The target was a helix-turn-helix domain-containing protein, with this sequence: MSEELAIARRAVQLYAETHPRPVHVTQTQAAEMLGITARTVHTLVRTGKLKLNGLGRIPIAQIDELIAARNA

The starting binder was a nanobody, numbered sequentially along its chain: QVQLVESVGGLVQPGDSLRLSCAASGPGFSKYDFAWFRQVPGKEREFVSHILFGVITNYADSVEGRFTISRDSAKRTVYLQMNTLAPEDTAAYYCAASNLKHLDMDDPESYNSWGQGTLVTVSS

Here is the predicted structure of the unmutated complex.
Amino acid sequence: MSEELAIARRAVQLYAETHPRPVHVTQTQAAEMLGITARTVHTLVRTGKLKLNGLGRIPIAQIDELIAARNA
Amino acid sequence: QVQLVESVGGLVQPGDSLRLSCAASGPGFSKYDFAWFRQVPGKEREFVSHILFGVITNYADSVEGRFTISRDSAKRTVYLQMNTLAPEDTAAYYCAASNLKHLDMDDPESYNSWGQGTLVTVSS
Repeated sequence: MSEELAIARRAVQLYAETHPRPVHVTQTQAAEMLGITARTVHTLVRTGKLKLNGLGRIPIAQIDELIAARNA
Repeated sequence: QVQLVESVGGLVQPGDSLRLSCAASGPGFSKYDFAWFRQVPGKEREFVSHILFGVITNYADSVEGRFTISRDSAKRTVYLQMNTLAPEDTAAYYCAASNLKHLDMDDPESYNSWGQGTLVTVSS
């Protein structure tokens, strides 16, 4: 393994260890974070109440907005 | 837990509108998700509408476009605006609330607080 590759790999590892939550999540992960069933999340996606990104995942900002609204 | 009291329903004609209200008392109003269910005697309770996180609304297919659920946090009240009523909407209407995890919002067992029910009759 080249020295540059080893350094890059270590930098990625350190970044992942010290940096925040993923930018987007699966529907199953969203269900757990919101305290609702996966079936309910699928319904919210199907009816357009939760939006999927181009990767078929839910941007975590939507999750944060809902949690904040509940706590307001 | 919140306590829920529905407004008085009524007898109306087909095509009429009626607004139900559900007054919630007790702590934690903003932490609850709310729903309306209805029940015809001899049948199971049927999902009508919910409002989740205070902002997300969904409706049963049979009422979508005619009914609107809303919430007023200052008055601690949830509403169901029912427009274009038809005889098939005749039922006892129940307000429900949940602060439980793993909420399955069209399942009555997901709700841990219920109003006493109010009768809405649409003449045929």

All structures and effects on binding here were computed from models of the interface, not measured.

The first step made the mutations L52E, L103M, D104E and D106G. In the binder's CDR3, Leu103 had formed backbone hydrogen bonds with target Gly35, Thr37 and Thr40, and Asp104 and Asp106 had salt-bridged to target Arg39. Leu52 in CDR2 had grazed target Thr40. The set was computed to be unfavorable, so the starting design remained the incumbent, the best so far. No reliable pose emerged, though disturbing both partners of Arg39 may have contributed.

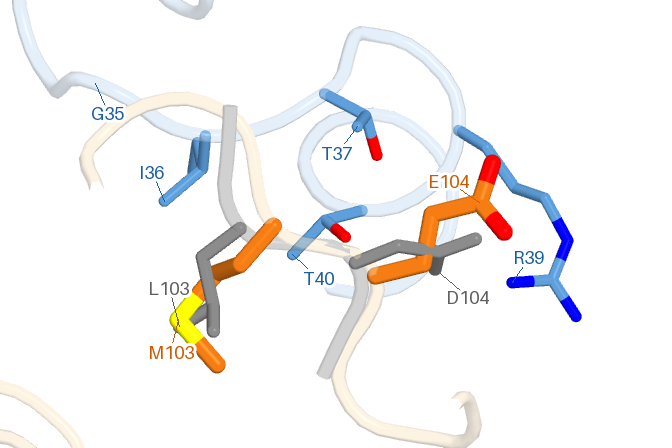
L103M and D104E are overlaid on the earlier pose near target Gly35, Thr37 and Arg39, with old side chains gray, new ones orange and target residues blue. The close-ups each come from a single predicted structure, whose polar contacts are dashed; some don't hold up in repeat predictions, and the text doesn't count them.

Step two combined S30T, N58D, D104F and D106E. Besides the two aspartates facing target Arg39, it altered Asn58 in CDR2, hydrogen-bonded to target Thr47, and Ser30 in CDR1, which brushed target Arg70 and Ala72. These mutations were predicted to be harmful and were dropped. The binder could not be placed with confidence. Phenylalanine cannot form a salt bridge, which offered one possible explanation.

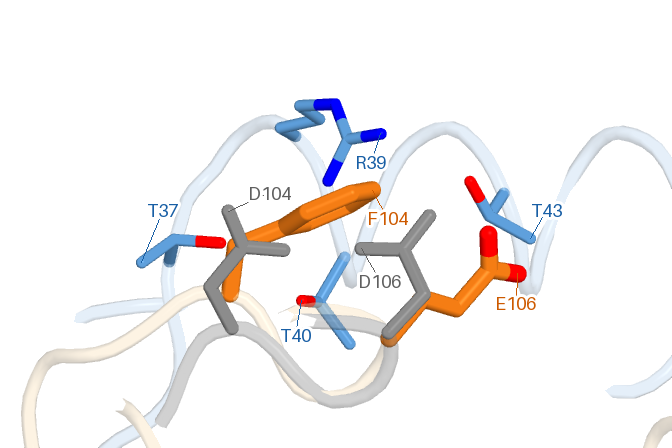
D104F and D106E are overlaid on the earlier pose beside target Thr37, Arg39, Thr40 and Thr43.

Next came Y32Q and L103I. Binder Tyr32 had lightly touched target Arg70, while the side chain of binder Leu103 rested on target Ile36. The pair was predicted to be harmless but no improvement, and the incumbent stayed. Gln32 had no stable partner. Ile103 kept backbone bonds to target Thr37 and Thr40 but lost Gly35 and Ile36, suggesting some tolerance along this target loop.

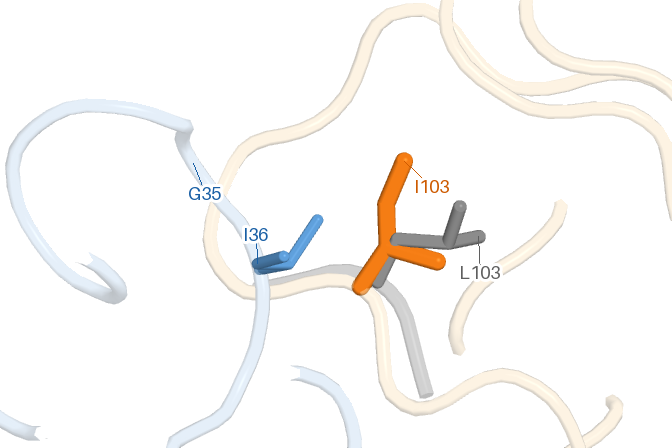
L103I is shown beside target Gly35 and Ile36.

Step four introduced F53L, T57I, H102N and D104E. In CDR2, Phe53 had lain against target Leu34, Leu66 and Arg70, and the Thr57 backbone had bonded to target Lys49. In CDR3, His102 had paired backbones with target Gly35, and Asp104 had engaged target Arg39. The result was computed to be unfavorable and was discarded. Without a dependable pose, a smaller side chain at 53 and a longer acid at 104 were only suspects.

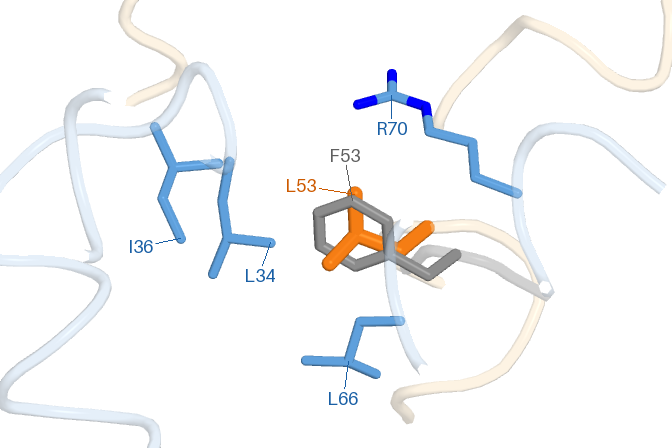
F53L is shown among target Leu34, Ile36, Leu66 and Arg70.

Step five changed two CDR3 neighbors, through M105A and D106Y. Met105 had leaned on target Thr40, and Asp106 had salt-bridged to target Arg39. Predicted to be helpful, the pair entered the incumbent. The Ala105 backbone now bonded to Thr40, and Tyr106 lay against target Thr43. Elsewhere, binder Asn58 switched from target Thr47 to Lys49, and binder His102 lost its backbone bond. A ring against the helix, with a small neighbor to make room, may have been worth more than a second acid at Arg39.

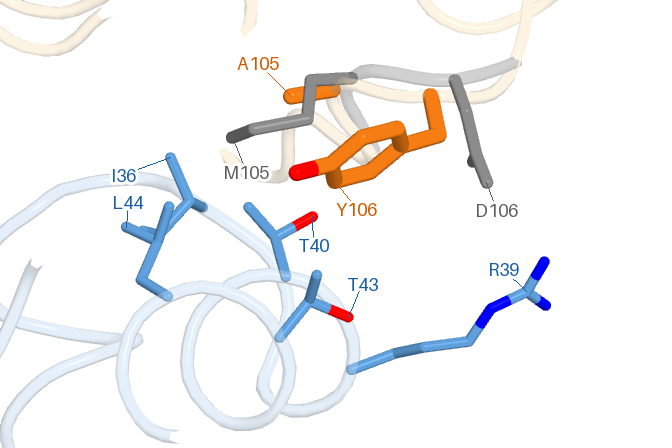
M105A and D106Y are shown with target Arg39, Thr40 and Thr43.

T57V and N58D followed, at two CDR2 residues that both hydrogen-bonded to target Lys49. Their effect was computed to be neutral, and neither was kept. Val57 preserved its bond, as a backbone contact can, while Asp58 only skimmed the target and formed no salt bridge with the lysine.

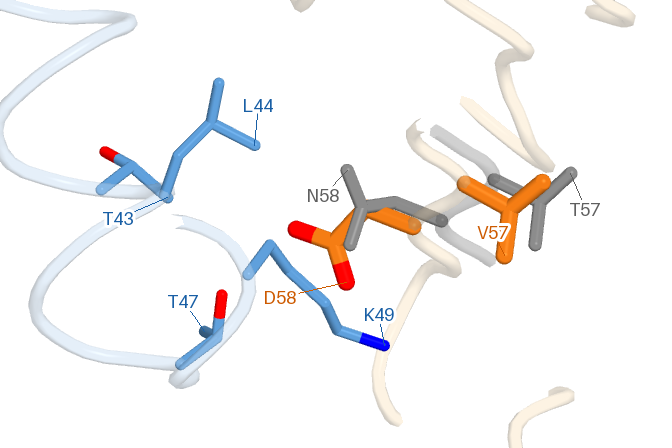
N58D and T57V are shown near target Thr43, Leu44, Thr47 and Lys49.

Step seven paired I56V with K101Q. Ile56 in CDR2 had nestled against target Leu44, Lys49 and Leu66, whereas Lys101 in CDR3 had scarcely reached target Gly35 and Ile36. The mutations were predicted to be harmless, without displacing the incumbent. The shorter Val56 lost Leu44, and Gln101 stayed peripheral. Restored hydrogen bonds from binder Asn58 and His102 may have compensated.

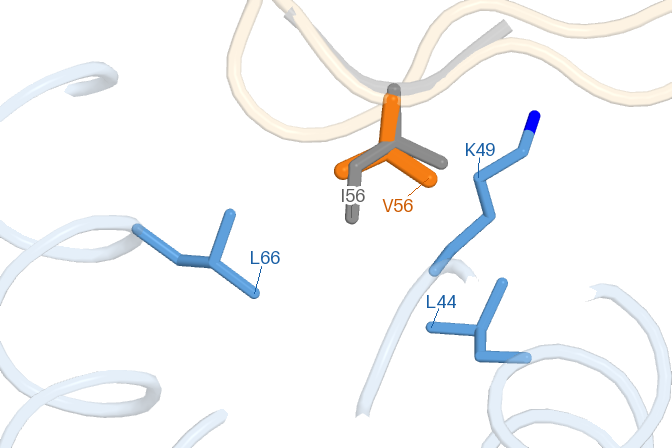
I56V is shown against target Leu44, Lys49 and Leu66.

Step eight brought S30R, I56L, L100A and H102R. Of these binder residues, only Ile56 had been well packed. Ser30 had grazed target Arg70, and Leu100 and His102 the loop around target Gly35. This combination was computed to be favorable and became the incumbent. Arg30 hydrogen-bonded to the backbone of target Asn71 and Ala72, Arg102 settled on target Thr37, Leu56 kept isoleucine's partners, and Ala100 remained marginal. The long reach of the arginines plausibly helped, although no mutation was tested alone.

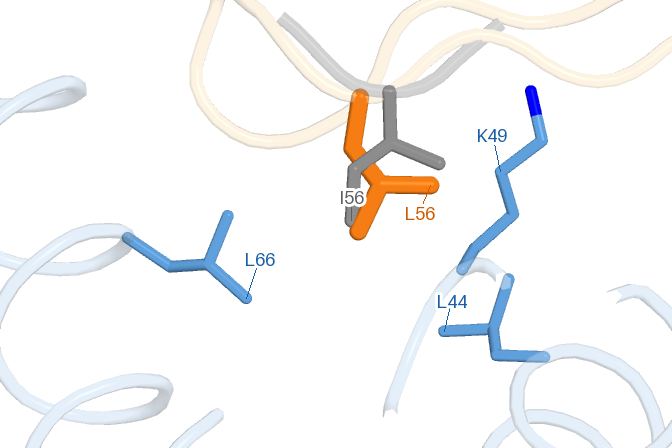
I56L is shown against target Leu44, Lys49 and Leu66.

In CDR1, step nine made K31P and D33S. Both old residues had held target Arg70, Lys31 through its backbone and Asp33 through a salt bridge. The change was predicted to be harmful and was not retained. Pro31 hardly met the arginine, and Ser33 had no lasting contact. Losing the complementary charge was a likely cost, but proline could also have constrained the loop.

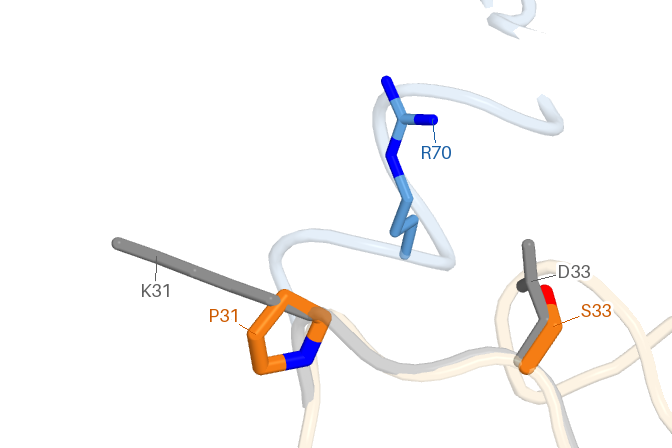
K31P and D33S are shown beside target Arg70.

Step ten applied F53S, L56F, L103Y and A105M. Binder Phe53 and Leu56 had covered the hydrophobic patch around target Leu66, while binder Leu103 and Ala105 had made backbone bonds along target Gly35 to Thr40. The variant was computed to be unfavorable and was set aside. Ser53 hydrogen-bonded to target Leu66 and Arg70 but lost Leu34, and the three larger residues all added packing. The extra contacts perhaps failed to repay the loss of the ring at 53.

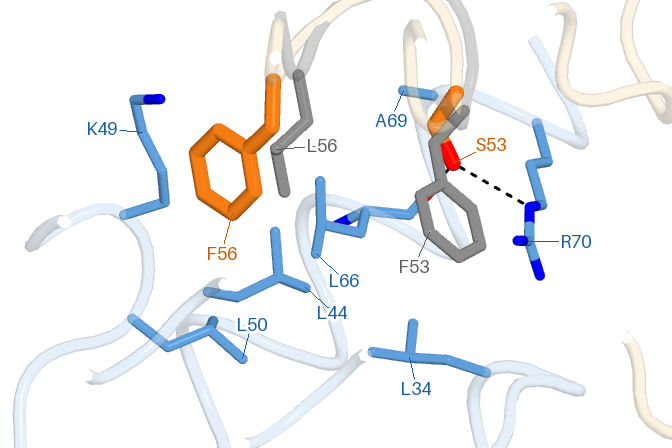
F53S and L56F are shown with target Leu34, Leu44, Leu50, Leu66 and Arg70.

R30K and F53G made up step eleven. Binder Arg30 had bonded to the target's last two residues, and binder Phe53 had contacted target Leu34, Leu66 and Arg70. The incumbent stood, as the pair was predicted to be harmful. Lys30 still touched target Ala72 but made no hydrogen bonds there, and Gly53 had almost no contact. Either the uncovered hydrophobic patch or the missing bonds could have been responsible.

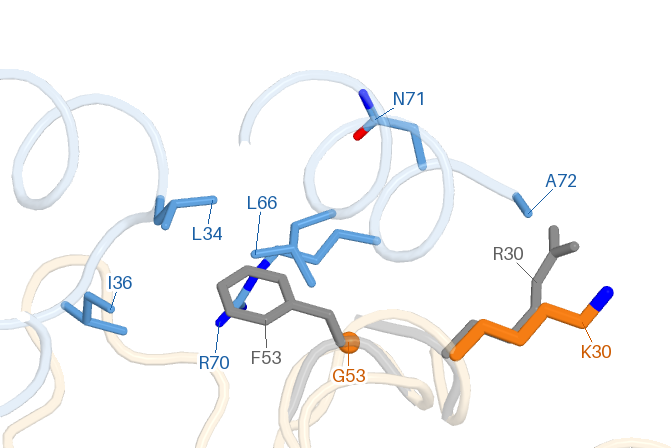
F53G and R30K are shown with target Leu34, Leu66, Arg70, Asn71 and Ala72.

Step twelve combined T57P, R102Y, A105Y and Y106D. The backbones of binder Thr57 and Ala105 had bonded to target Lys49 and Thr40, respectively. Binder Arg102 had rested on target Thr37, and binder Tyr106 on target Thr40 and Thr43. The set was computed to be strongly unfavorable and was dropped. Both backbone bonds survived, Tyr102 bonded to target Gly35, Tyr105 took over the packing on Thr40 and Thr43, and Asp106 salt-bridged to target Arg39. These contacts did not explain so large a decline.

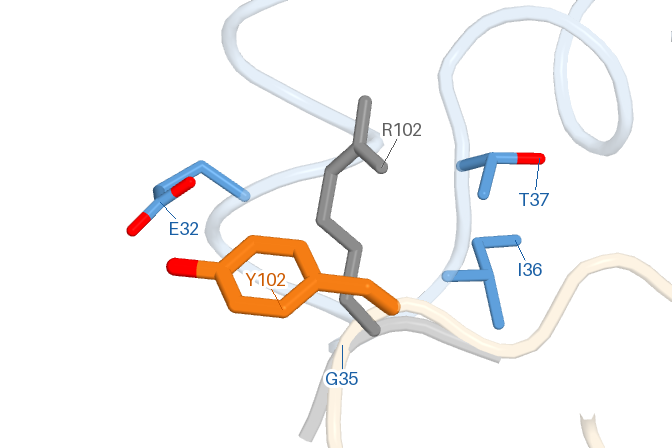
R102Y is shown near target Glu32, Gly35, Ile36 and Thr37.

Step thirteen made F53Y and N58G in CDR2. Phe53 had sat against target Leu34, Leu66 and Arg70, while Asn58 by then only brushed target Leu44, Thr47 and Lys49. The pair was predicted to be helpful and was carried forward. Tyr53 kept the ring's contacts, reached target Ile67 and hydrogen-bonded to the backbone of Leu34. Gly58 made no stable contact, and binder Tyr106 gained packing on target Arg39. Tyrosine probably suited a hydrophobic patch with a polar edge, though glycine may also have let the loop adjust.

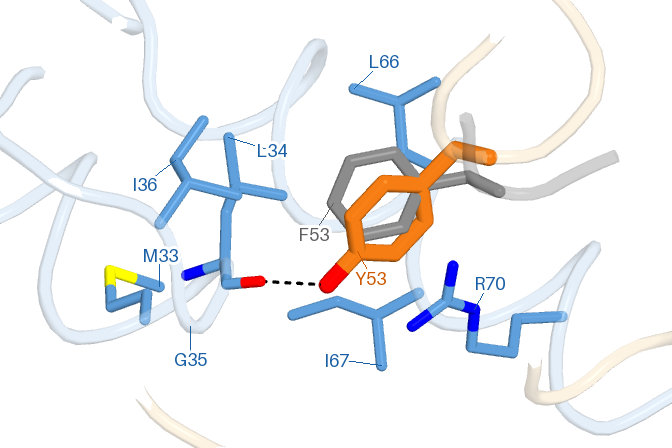
F53Y is shown among target Leu34, Leu66, Ile67 and Arg70.

L103D and Y106T came next, in CDR3. Leu103 had paired backbones with target Gly35 and Thr37, and Tyr106 had spread over target Arg39, Thr40 and Thr43. Predicted to be very harmful, the mutations were discarded. No trustworthy pose was found. A charge near hydrophobic target Ile36 and the loss of the broad ring were both plausible causes.

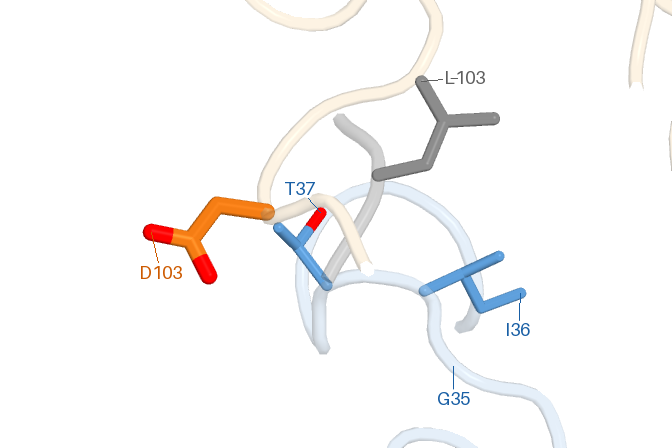
L103D is overlaid on the earlier pose beside target Gly35, Ile36 and Thr37.

Step fifteen restored two starting residues with Y53F and Y106D. Binder Tyr53 had bonded to target Leu34, and binder Tyr106 had covered the helix around target Thr40. The reversal was computed to be unfavorable, and both tyrosines stayed. Phe53 still packed but lacked the hydrogen bond and the contact with target Ile67, while Asp106 found no steady partner. This supported the value of the tyrosines without separating their contributions.

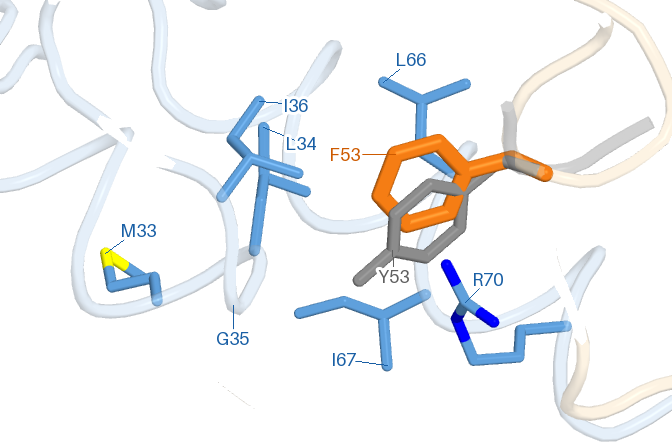
Y53F is shown among target Leu34, Ile36, Leu66, Ile67 and Arg70.

Step sixteen joined D33E with L56P. Binder Asp33 had salt-bridged to target Arg70, and binder Leu56 had pressed against target Leu44, Lys49 and Leu66. The outcome was computed to be highly unfavorable, leaving the incumbent in place. The binder shifted on the target. Glu33 made no consistent contact, Pro56 lost Leu44, and binder Tyr53 came away from target Leu34 and Leu66. The longer acid may have fitted poorly despite its unchanged charge, or proline may have distorted CDR2.

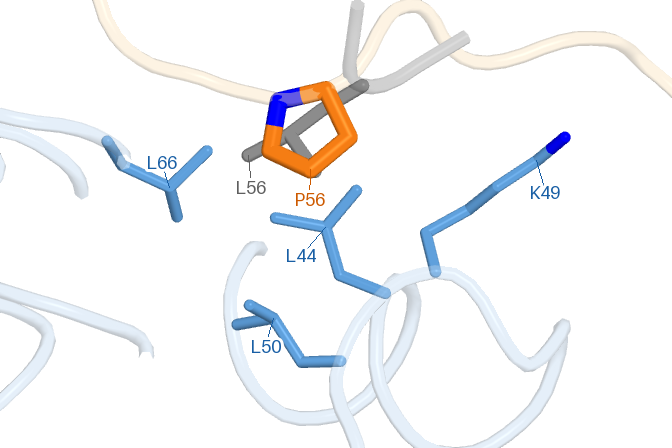
L56P is shown with target Leu44, Lys49, Leu50 and Leu66.

Step seventeen introduced R30Y, L52K, V55L and R102S. Binder Arg30 had bonded to the backbone of target Ala72, and binder Arg102 had lain on target Thr37. In CDR2, Leu52 had lightly touched target Ile36, Thr40 and Leu44, and Val55 had grazed target Leu66. The set was predicted to be severely harmful and was not kept. The pose was too uncertain to read, but removing both arginines or placing lysine near hydrophobic residues might have been costly.

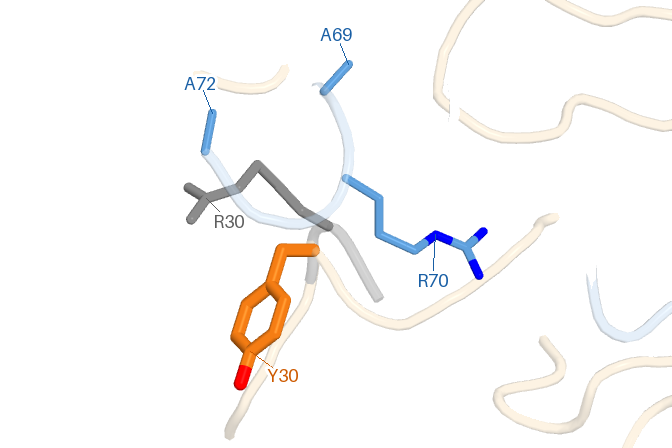
R30Y is overlaid on the earlier pose near target Ala69, Arg70 and Ala72.

The best design overall was the incumbent from step thirteen, carrying S30R, F53Y, I56L, N58G, L100A, H102R, M105A and D106Y. Its interface was modelled with confidence and computed to be far more favorable than that of the start.

Its sequence was: QVQLVESVGGLVQPGDSLRLSCAASGPGFRKYDFAWFRQVPGKEREFVSHILYGVLTGYADSVEGRFTISRDSAKRTVYLQMNTLAPEDTAAYYCAASNAKRLDAYDPESYNSWGQGTLVTVSS

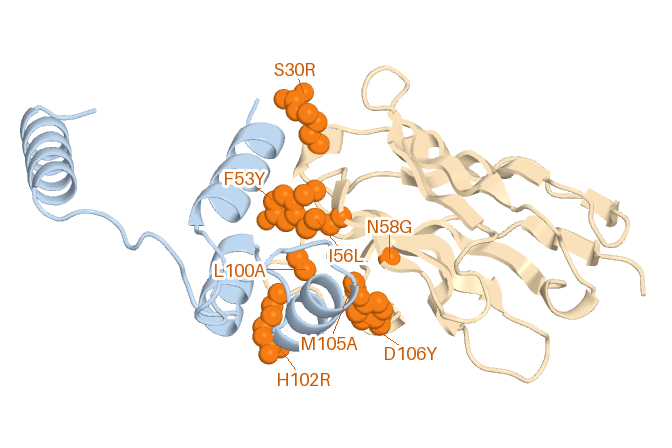
The whole final complex is shown with the target pale blue, the binder pale orange and the side chains that differ from the start as orange spheres.

Against this target, the predictions favored a binder that covered the hydrophobic patch of target Leu34, Leu44, Leu66 and Ile67 with an aromatic residue at 53, preferably tyrosine, and an aliphatic one such as leucine at 56. On either side, they favored binder Asp33 and Asp104 opposite target Arg70 and Arg39. In CDR3, the preferred arrangement had leucine or isoleucine at 103, with its backbone bonded to the target loop, and a small Ala105 beside Tyr106 on the helix bearing target Thr40 and Thr43. Binder Arg30 and Arg102 extended the contact to the target's C-terminus and Thr37, while binder Thr57 held target Lys49.

The predictions disfavored designs that removed the ring at 53 or 106, put proline at 31, 56 or 57, charged position 52 or 103, or replaced Asp33 or Asp104, even with glutamate. Each of those mutations came with others, so the individual warnings remained inferences.